Reshaping a minibinder against a Rhizobium DUF1064 protein

An exposed stretch of protein backbone poses a double problem: a partner must satisfy its hydrogen bonds while fitting the side chains around it. On the target here, a DUF1064 domain-containing protein from Rhizobium, those side chains mix aromatic rings with positive charges.

Target sequence: MSKPKRSKFRNEPVVIDGIRFDSKKEGNRWLELKALERAGEISHLVRQPKFYLFGSKGPVLMKSARYPNGRRATWRGDFAYFCSRRNKRICEDVKGMRTDMYLLKKASVLACYPGLEIVEI

Starting 64-residue minibinder: MIIEGYEVRIEKEKNKDGSYTLYIQLENEETQKAIIIFIQRKDSLPDKEEVFKLIEEILKEEEE

All structures and binding outcomes described here were computed, and none was measured. At the start, the binder's third strand paired with the backbone of target R47, K50 and Y52, while its helix lay against target Y52, F54 and R72. Each round mutated the best design so far, called the parent sequence. Residues belong to the binder unless marked as the target's.

Round 1 made Q32H/I36F in the pairing strand, where Q32 touched target W30 and I36 touched target P49 and F51. The variant was predicted to bind tighter and became the parent sequence. H32 added packing against target R47, and F36 also reached target V46 and Y113. The rings probably covered more surface, outweighing lost salt bridges to target R89, though neither mutation was tested alone.

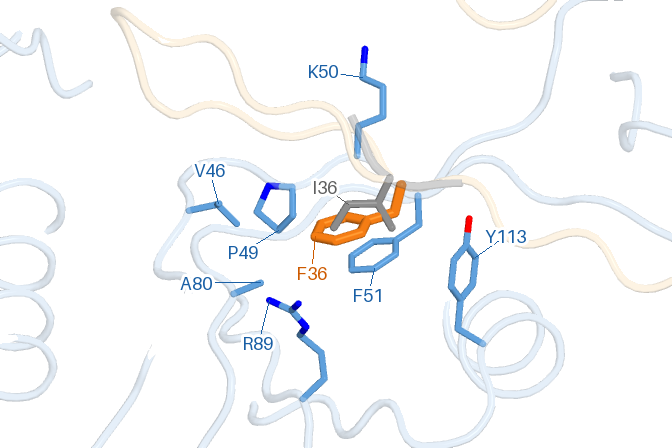
I36F among target V46, P49, F51 and Y113, with the old side chain gray, the new one orange and target residues blue. In every panel, a dashed line is a polar contact in that particular model; the discussion ignores those that don't recur across predictions.

Round 2 tried Q25N/E30Q/K33D/E57Q. Q25 and E30 were peripheral, K33 lay against target R47 and Q48, and E57 paired with target R72. Carrying these mutations, the binder was predicted to bind far worse. D33 gained a salt bridge to target R47, but the E57 bridge went, as did I39 packing on target F54. One new charge pair apparently could not repay those losses.

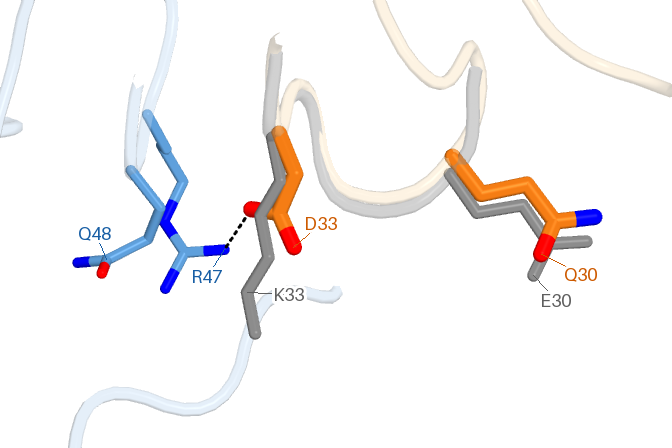
K33D and E30Q, with target R47 and Q48.

Round 3 introduced R9L/A34L/R41W/L54F. R9 grazed target H44, A34 sat against target V46, R41 bonded to the backbone of target G55, and L54 touched target F54. Predicted binding was far weaker. No reliable pose emerged, so crowding of the paired strands by leucine 34 is only a possibility.

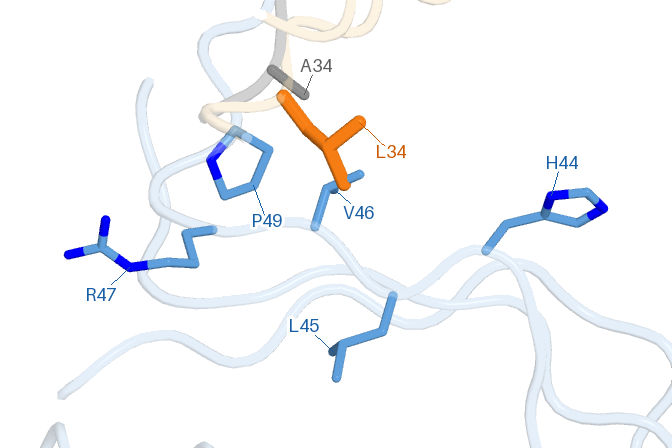
A34L overlaid on the parent pose, near target V46, R47 and P49.

Round 4 made Q25H/E27Y/E30G/I37R. Q25 and E27 lay by target V46, E30 brushed target I19, and I37 rested on target F54. Against the parent sequence, the variant was modelled as much weaker. R37 reached the backbone of target C112, but the binder shifted and lost hydrogen bonds from T31 and H32 to target R47. Loosening that end of the strand probably hurt.

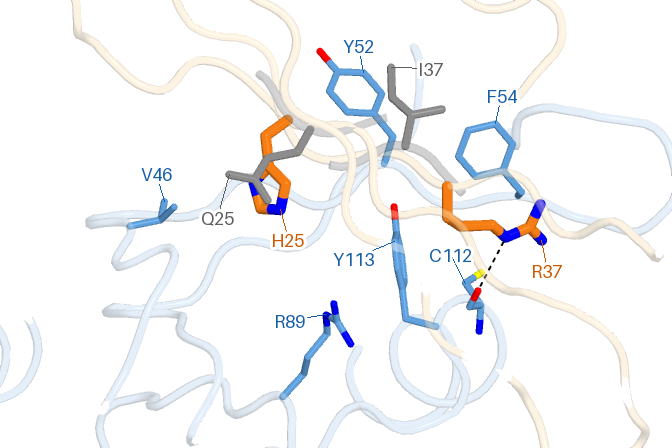
I37R and Q25H, with target V46, F54, C112 and Y113.

Round 5 tested Y23D/K33W/F38L/R41N. Y23 grazed target R89, K33 met target R47 and Q48, F38 covered target Y113 and P114, and R41 bonded to target G55. With these mutations, the binder was expected to bind about like the parent sequence, which was kept. W33 preserved the packing, L38 still met target Y113, and Q40 picked up target P114, suggesting some latitude at these positions.

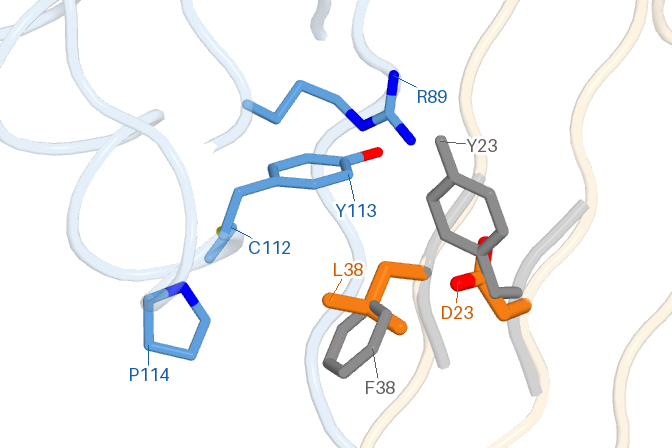
F38L and Y23D, with target R89, Y113 and P114.

Round 6 brought A34N/I39M, replacing residues that touched target V46 and F54, respectively. Computed binding was far weaker. There was no dependable pose to explain this, although asparagine may have fitted poorly where the two backbones met.

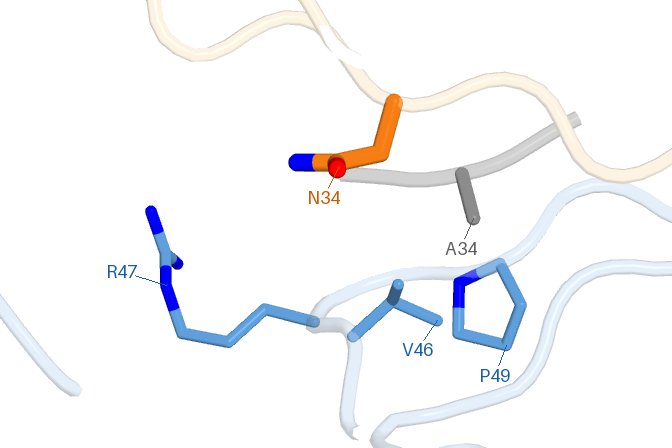
A34N beside target V46, R47 and P49.

Round 7 made K33R/E57V/I58L/E61Q. K33 lay along target R47 and Q48, I58 touched target Y52, and both glutamates paired with target R72. The variant was predicted to bind more weakly. L58 kept its packing, but both salt bridges vanished and R33 sat near the positive target R47. Poorer charge matching is a plausible cause.

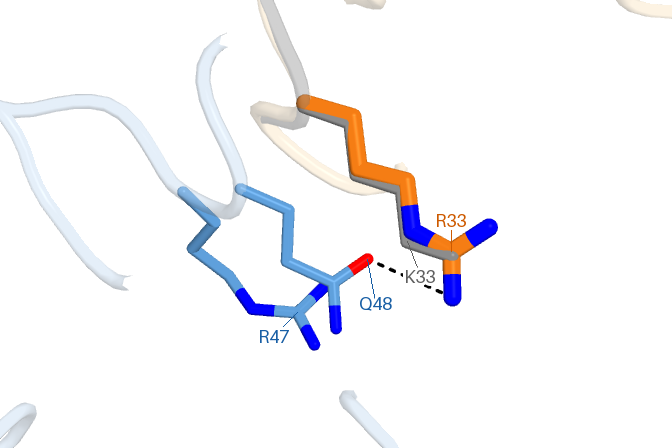
K33R beside target R47 and Q48.

Round 8 tried H32G/F38N, replacing the rings that lay on target W30 and R47 and on target Y113 and P114. Carrying this pair, the binder was modelled to bind worse. N38 hydrogen-bonded to the backbone of target C112, but G32 offered no packing and A34 lost its backbone bond to target R47. The histidine may have steadied that end of the strand.

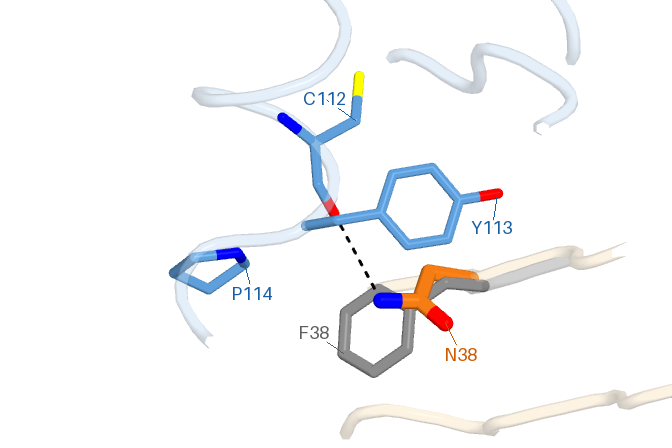
F38N beside target C112, Y113 and P114.

Round 9 introduced E30D/T31N/A34S/R41K. E30 skimmed target I19, T31 and R41 hydrogen-bonded to target R47 and G55, and A34 touched target V46. Predicted binding was much weaker. These conservative changes left no trustworthy pose, so contacts could not explain the drop, though position 34 was again involved.

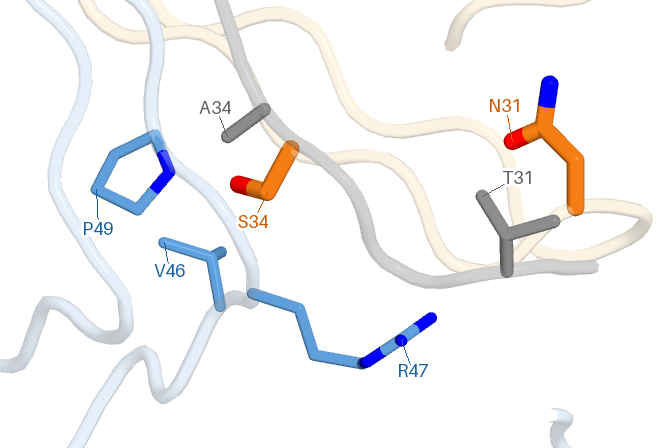
A34S and T31N overlaid on the parent pose, with target V46, R47 and P49.

Round 10 made A34K/E62V. A34 faced target V46, while E62 formed a salt bridge with target K50 and a hydrogen bond with target Y52. The variant was computed to bind far more weakly and could not be placed reliably. A long, charged side chain at the strand junction and the removal of a helix carboxylate could both have contributed.

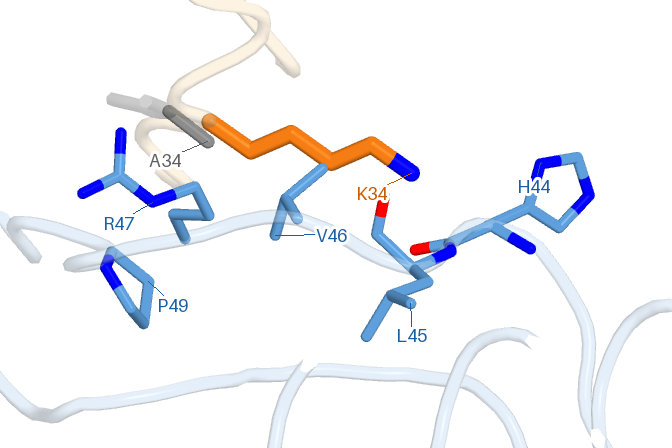
A34K overlaid on the parent pose, near target V46, R47 and P49.

Round 11 tested H32R/L54K, where H32 lay on target W30 and R47, and L54 on target F54. So mutated, the binder was predicted to bind far worse. R32 kept its contacts and added a bond to the backbone of target L45, whereas K54 and I39 no longer held target F54. Putting charge into that hydrophobic cluster was the likelier problem.

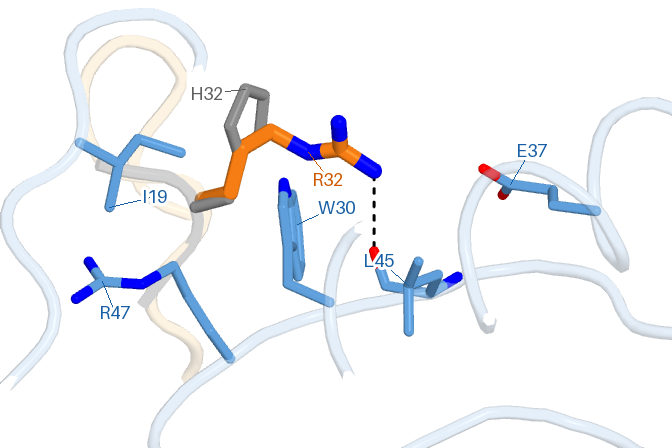
H32R among target W30, L45 and R47.

Round 12 brought R9N/K33E/I39L/E61A. R9 grazed target H44, K33 met target R47 and Q48, I39 touched target F54, and E61 paired with target R72. Modelled binding was far weaker. E33 bridged to target R47, but L39 and A61 made no lasting contact. As in round 2, an acid at position 33 seemingly could not offset losses elsewhere.

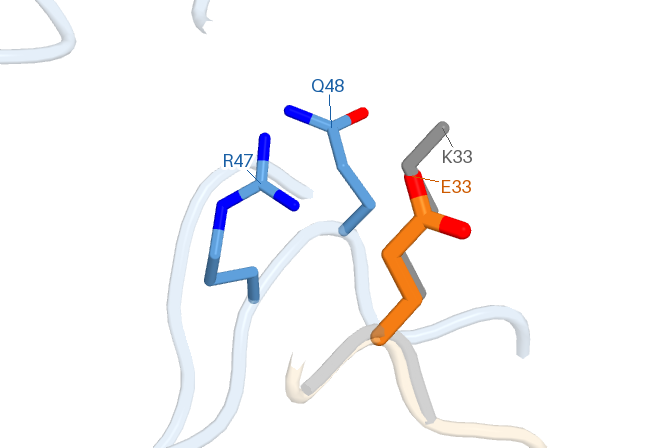
K33E beside target R47 and Q48.

Round 13 made K33G/F36M. K33 touched target R47 and Q48, and F36 spanned target V46, P49, F51 and Y113. The variant was predicted to be the weaker binder. G33 hardly met the target, and M36 kept the strand pairing but lost target V46 and Y113. A flexible chain probably filled this patch less well than a ring.

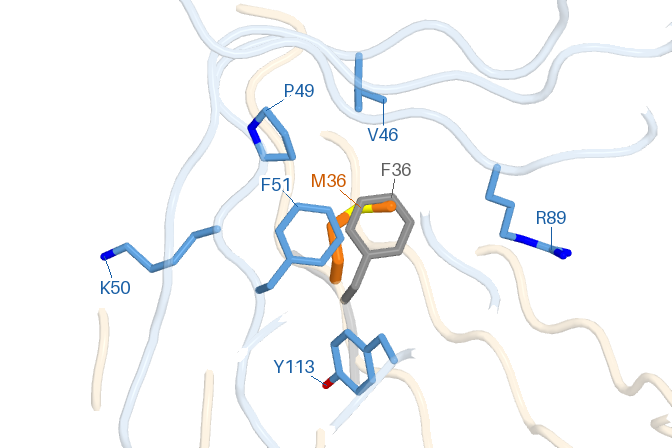
F36M among target V46, P49, F51 and Y113.

Round 14 tried H32F/E61F, where H32 rested on target W30 and R47, and E61 paired with target R72. Carrying both, the binder was expected to bind far worse. F32 added target I19 and F61 met target R71, but the salt bridge and the backbone bond from A34 to target R47 disappeared. Extra hydrophobic contact apparently did not replace those polar links.

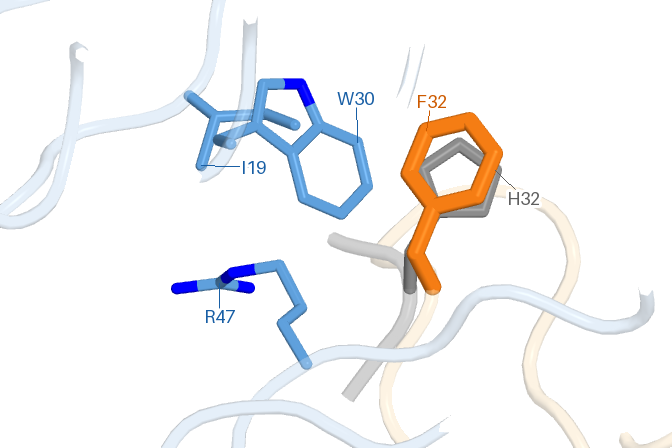
H32F among target I19, W30 and R47.

Round 15 introduced K33S/A34K, at neighbours that together touched target V46, R47 and Q48. Computed binding was much weaker, with no credible pose. The similar result in round 10 suggests that their shared lysine 34 did not fit.

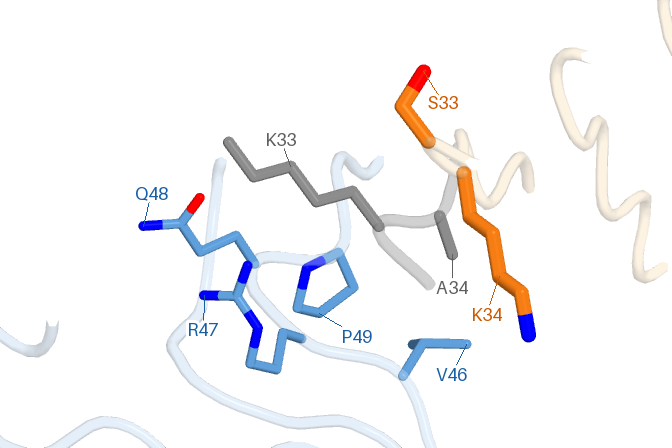
A34K and K33S overlaid on the parent pose, with target V46, R47, Q48 and P49.

Round 16 made Y23F/E29I/A34G/F38N. Y23 grazed target R89, E29 had no stable contact, A34 touched target V46, and F38 covered target Y113 and P114. The variant was predicted to bind tighter and became the parent sequence. F23 packed against target R89 and Y113, G34 kept the backbone pairing, N38 bonded to the backbone of target C112, and I29 stayed off the interface. F36 also reached target A80. Glycine may have let the strand settle closer, but no single mutation can take the credit, and F38N had also appeared in the unfavorable round 8.

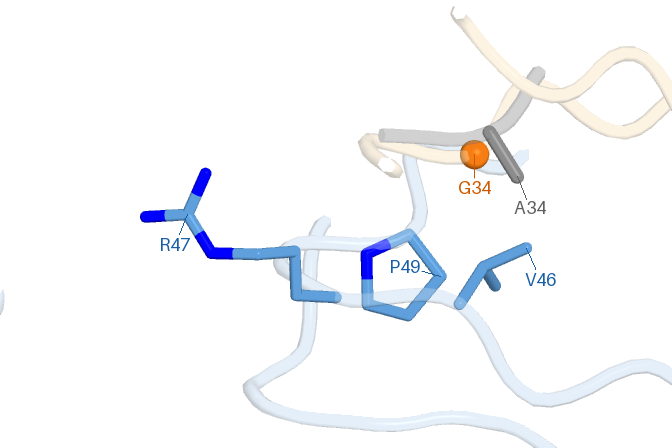
A34G beside target V46, R47 and P49.

Round 17 tested Q25Y/E27D/F36A/E62L. Q25 bonded to the backbone of target H44, E27 touched target V46, F36 filled the patch around target F51, and E62 held target K50 and Y52. With these changes, the binder was modelled to bind worse. A36 kept its backbone bonds but lost target V46, P49 and A80, while Y25 and L62 offered only packing. Both the smaller side chain at 36 and the missing polar bonds probably mattered.

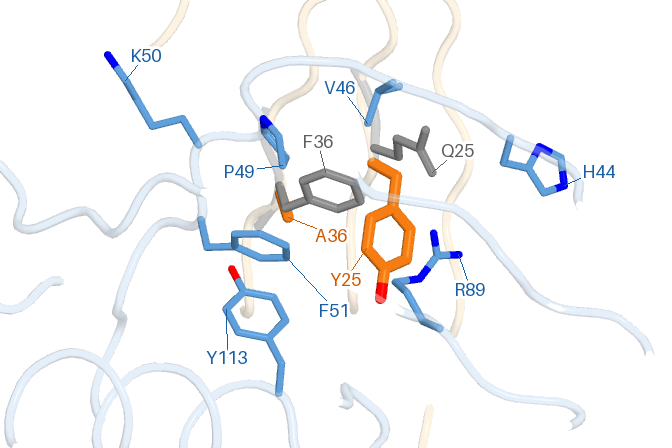
F36A and Q25Y, with target H44, V46, F51, R89 and Y113.

Round 18 made G34T/I39M, where G34 paired with the backbone of target R47 and K50, and I39 touched target F54. Predicted binding was weaker. Both positions kept those contacts and T34 added target V46, but R9 and Q25 lost contacts with target H44, and F23 with target Y113. The branched threonine may have propped the sheet away from the target.

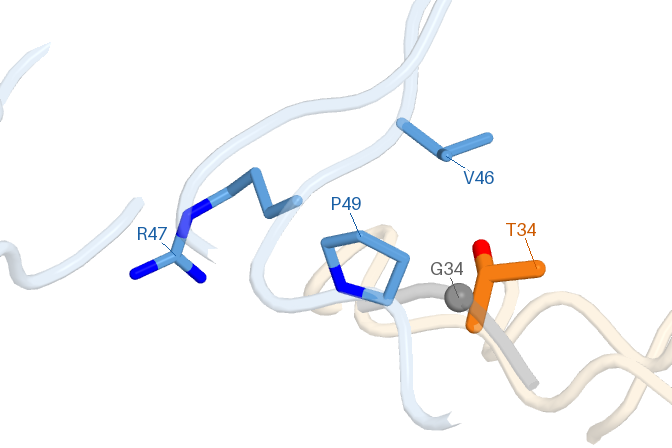
G34T beside target V46, R47 and P49.

The best design by prediction came from round 16 and carried Y23F/E29I/Q32H/A34G/I36F/F38N relative to the start.

Final sequence: MIIEGYEVRIEKEKNKDGSYTLFIQLENIETHKGIFINIQRKDSLPDKEEVFKLIEEILKEEEE

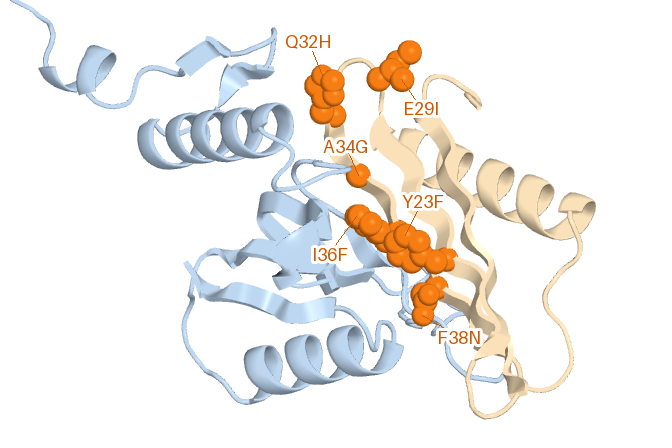
The final complex, with the target pale blue, the binder pale orange and side chains that differ from the start as orange spheres.

The predictions favor a binder whose positions 32, 34 and 36 pair with the backbone of target R47, K50 and Y52. Since mutations always came in groups, the side-chain preferences are inferences: histidine at 32 against target W30, glycine or alanine at 34, and phenylalanine at 36 in the patch around target F51. Hydrophobic I37, I39 and L54 suit target F54, while E57, E61 and E62 complement target R72 and K50. Positions 23 and 38, near target Y113, appear more adaptable. The predictions disfavor anything larger than alanine at 34, charged residues around target F54, and giving up the helix's salt bridges or the strand's hydrogen bonds for a new contact elsewhere.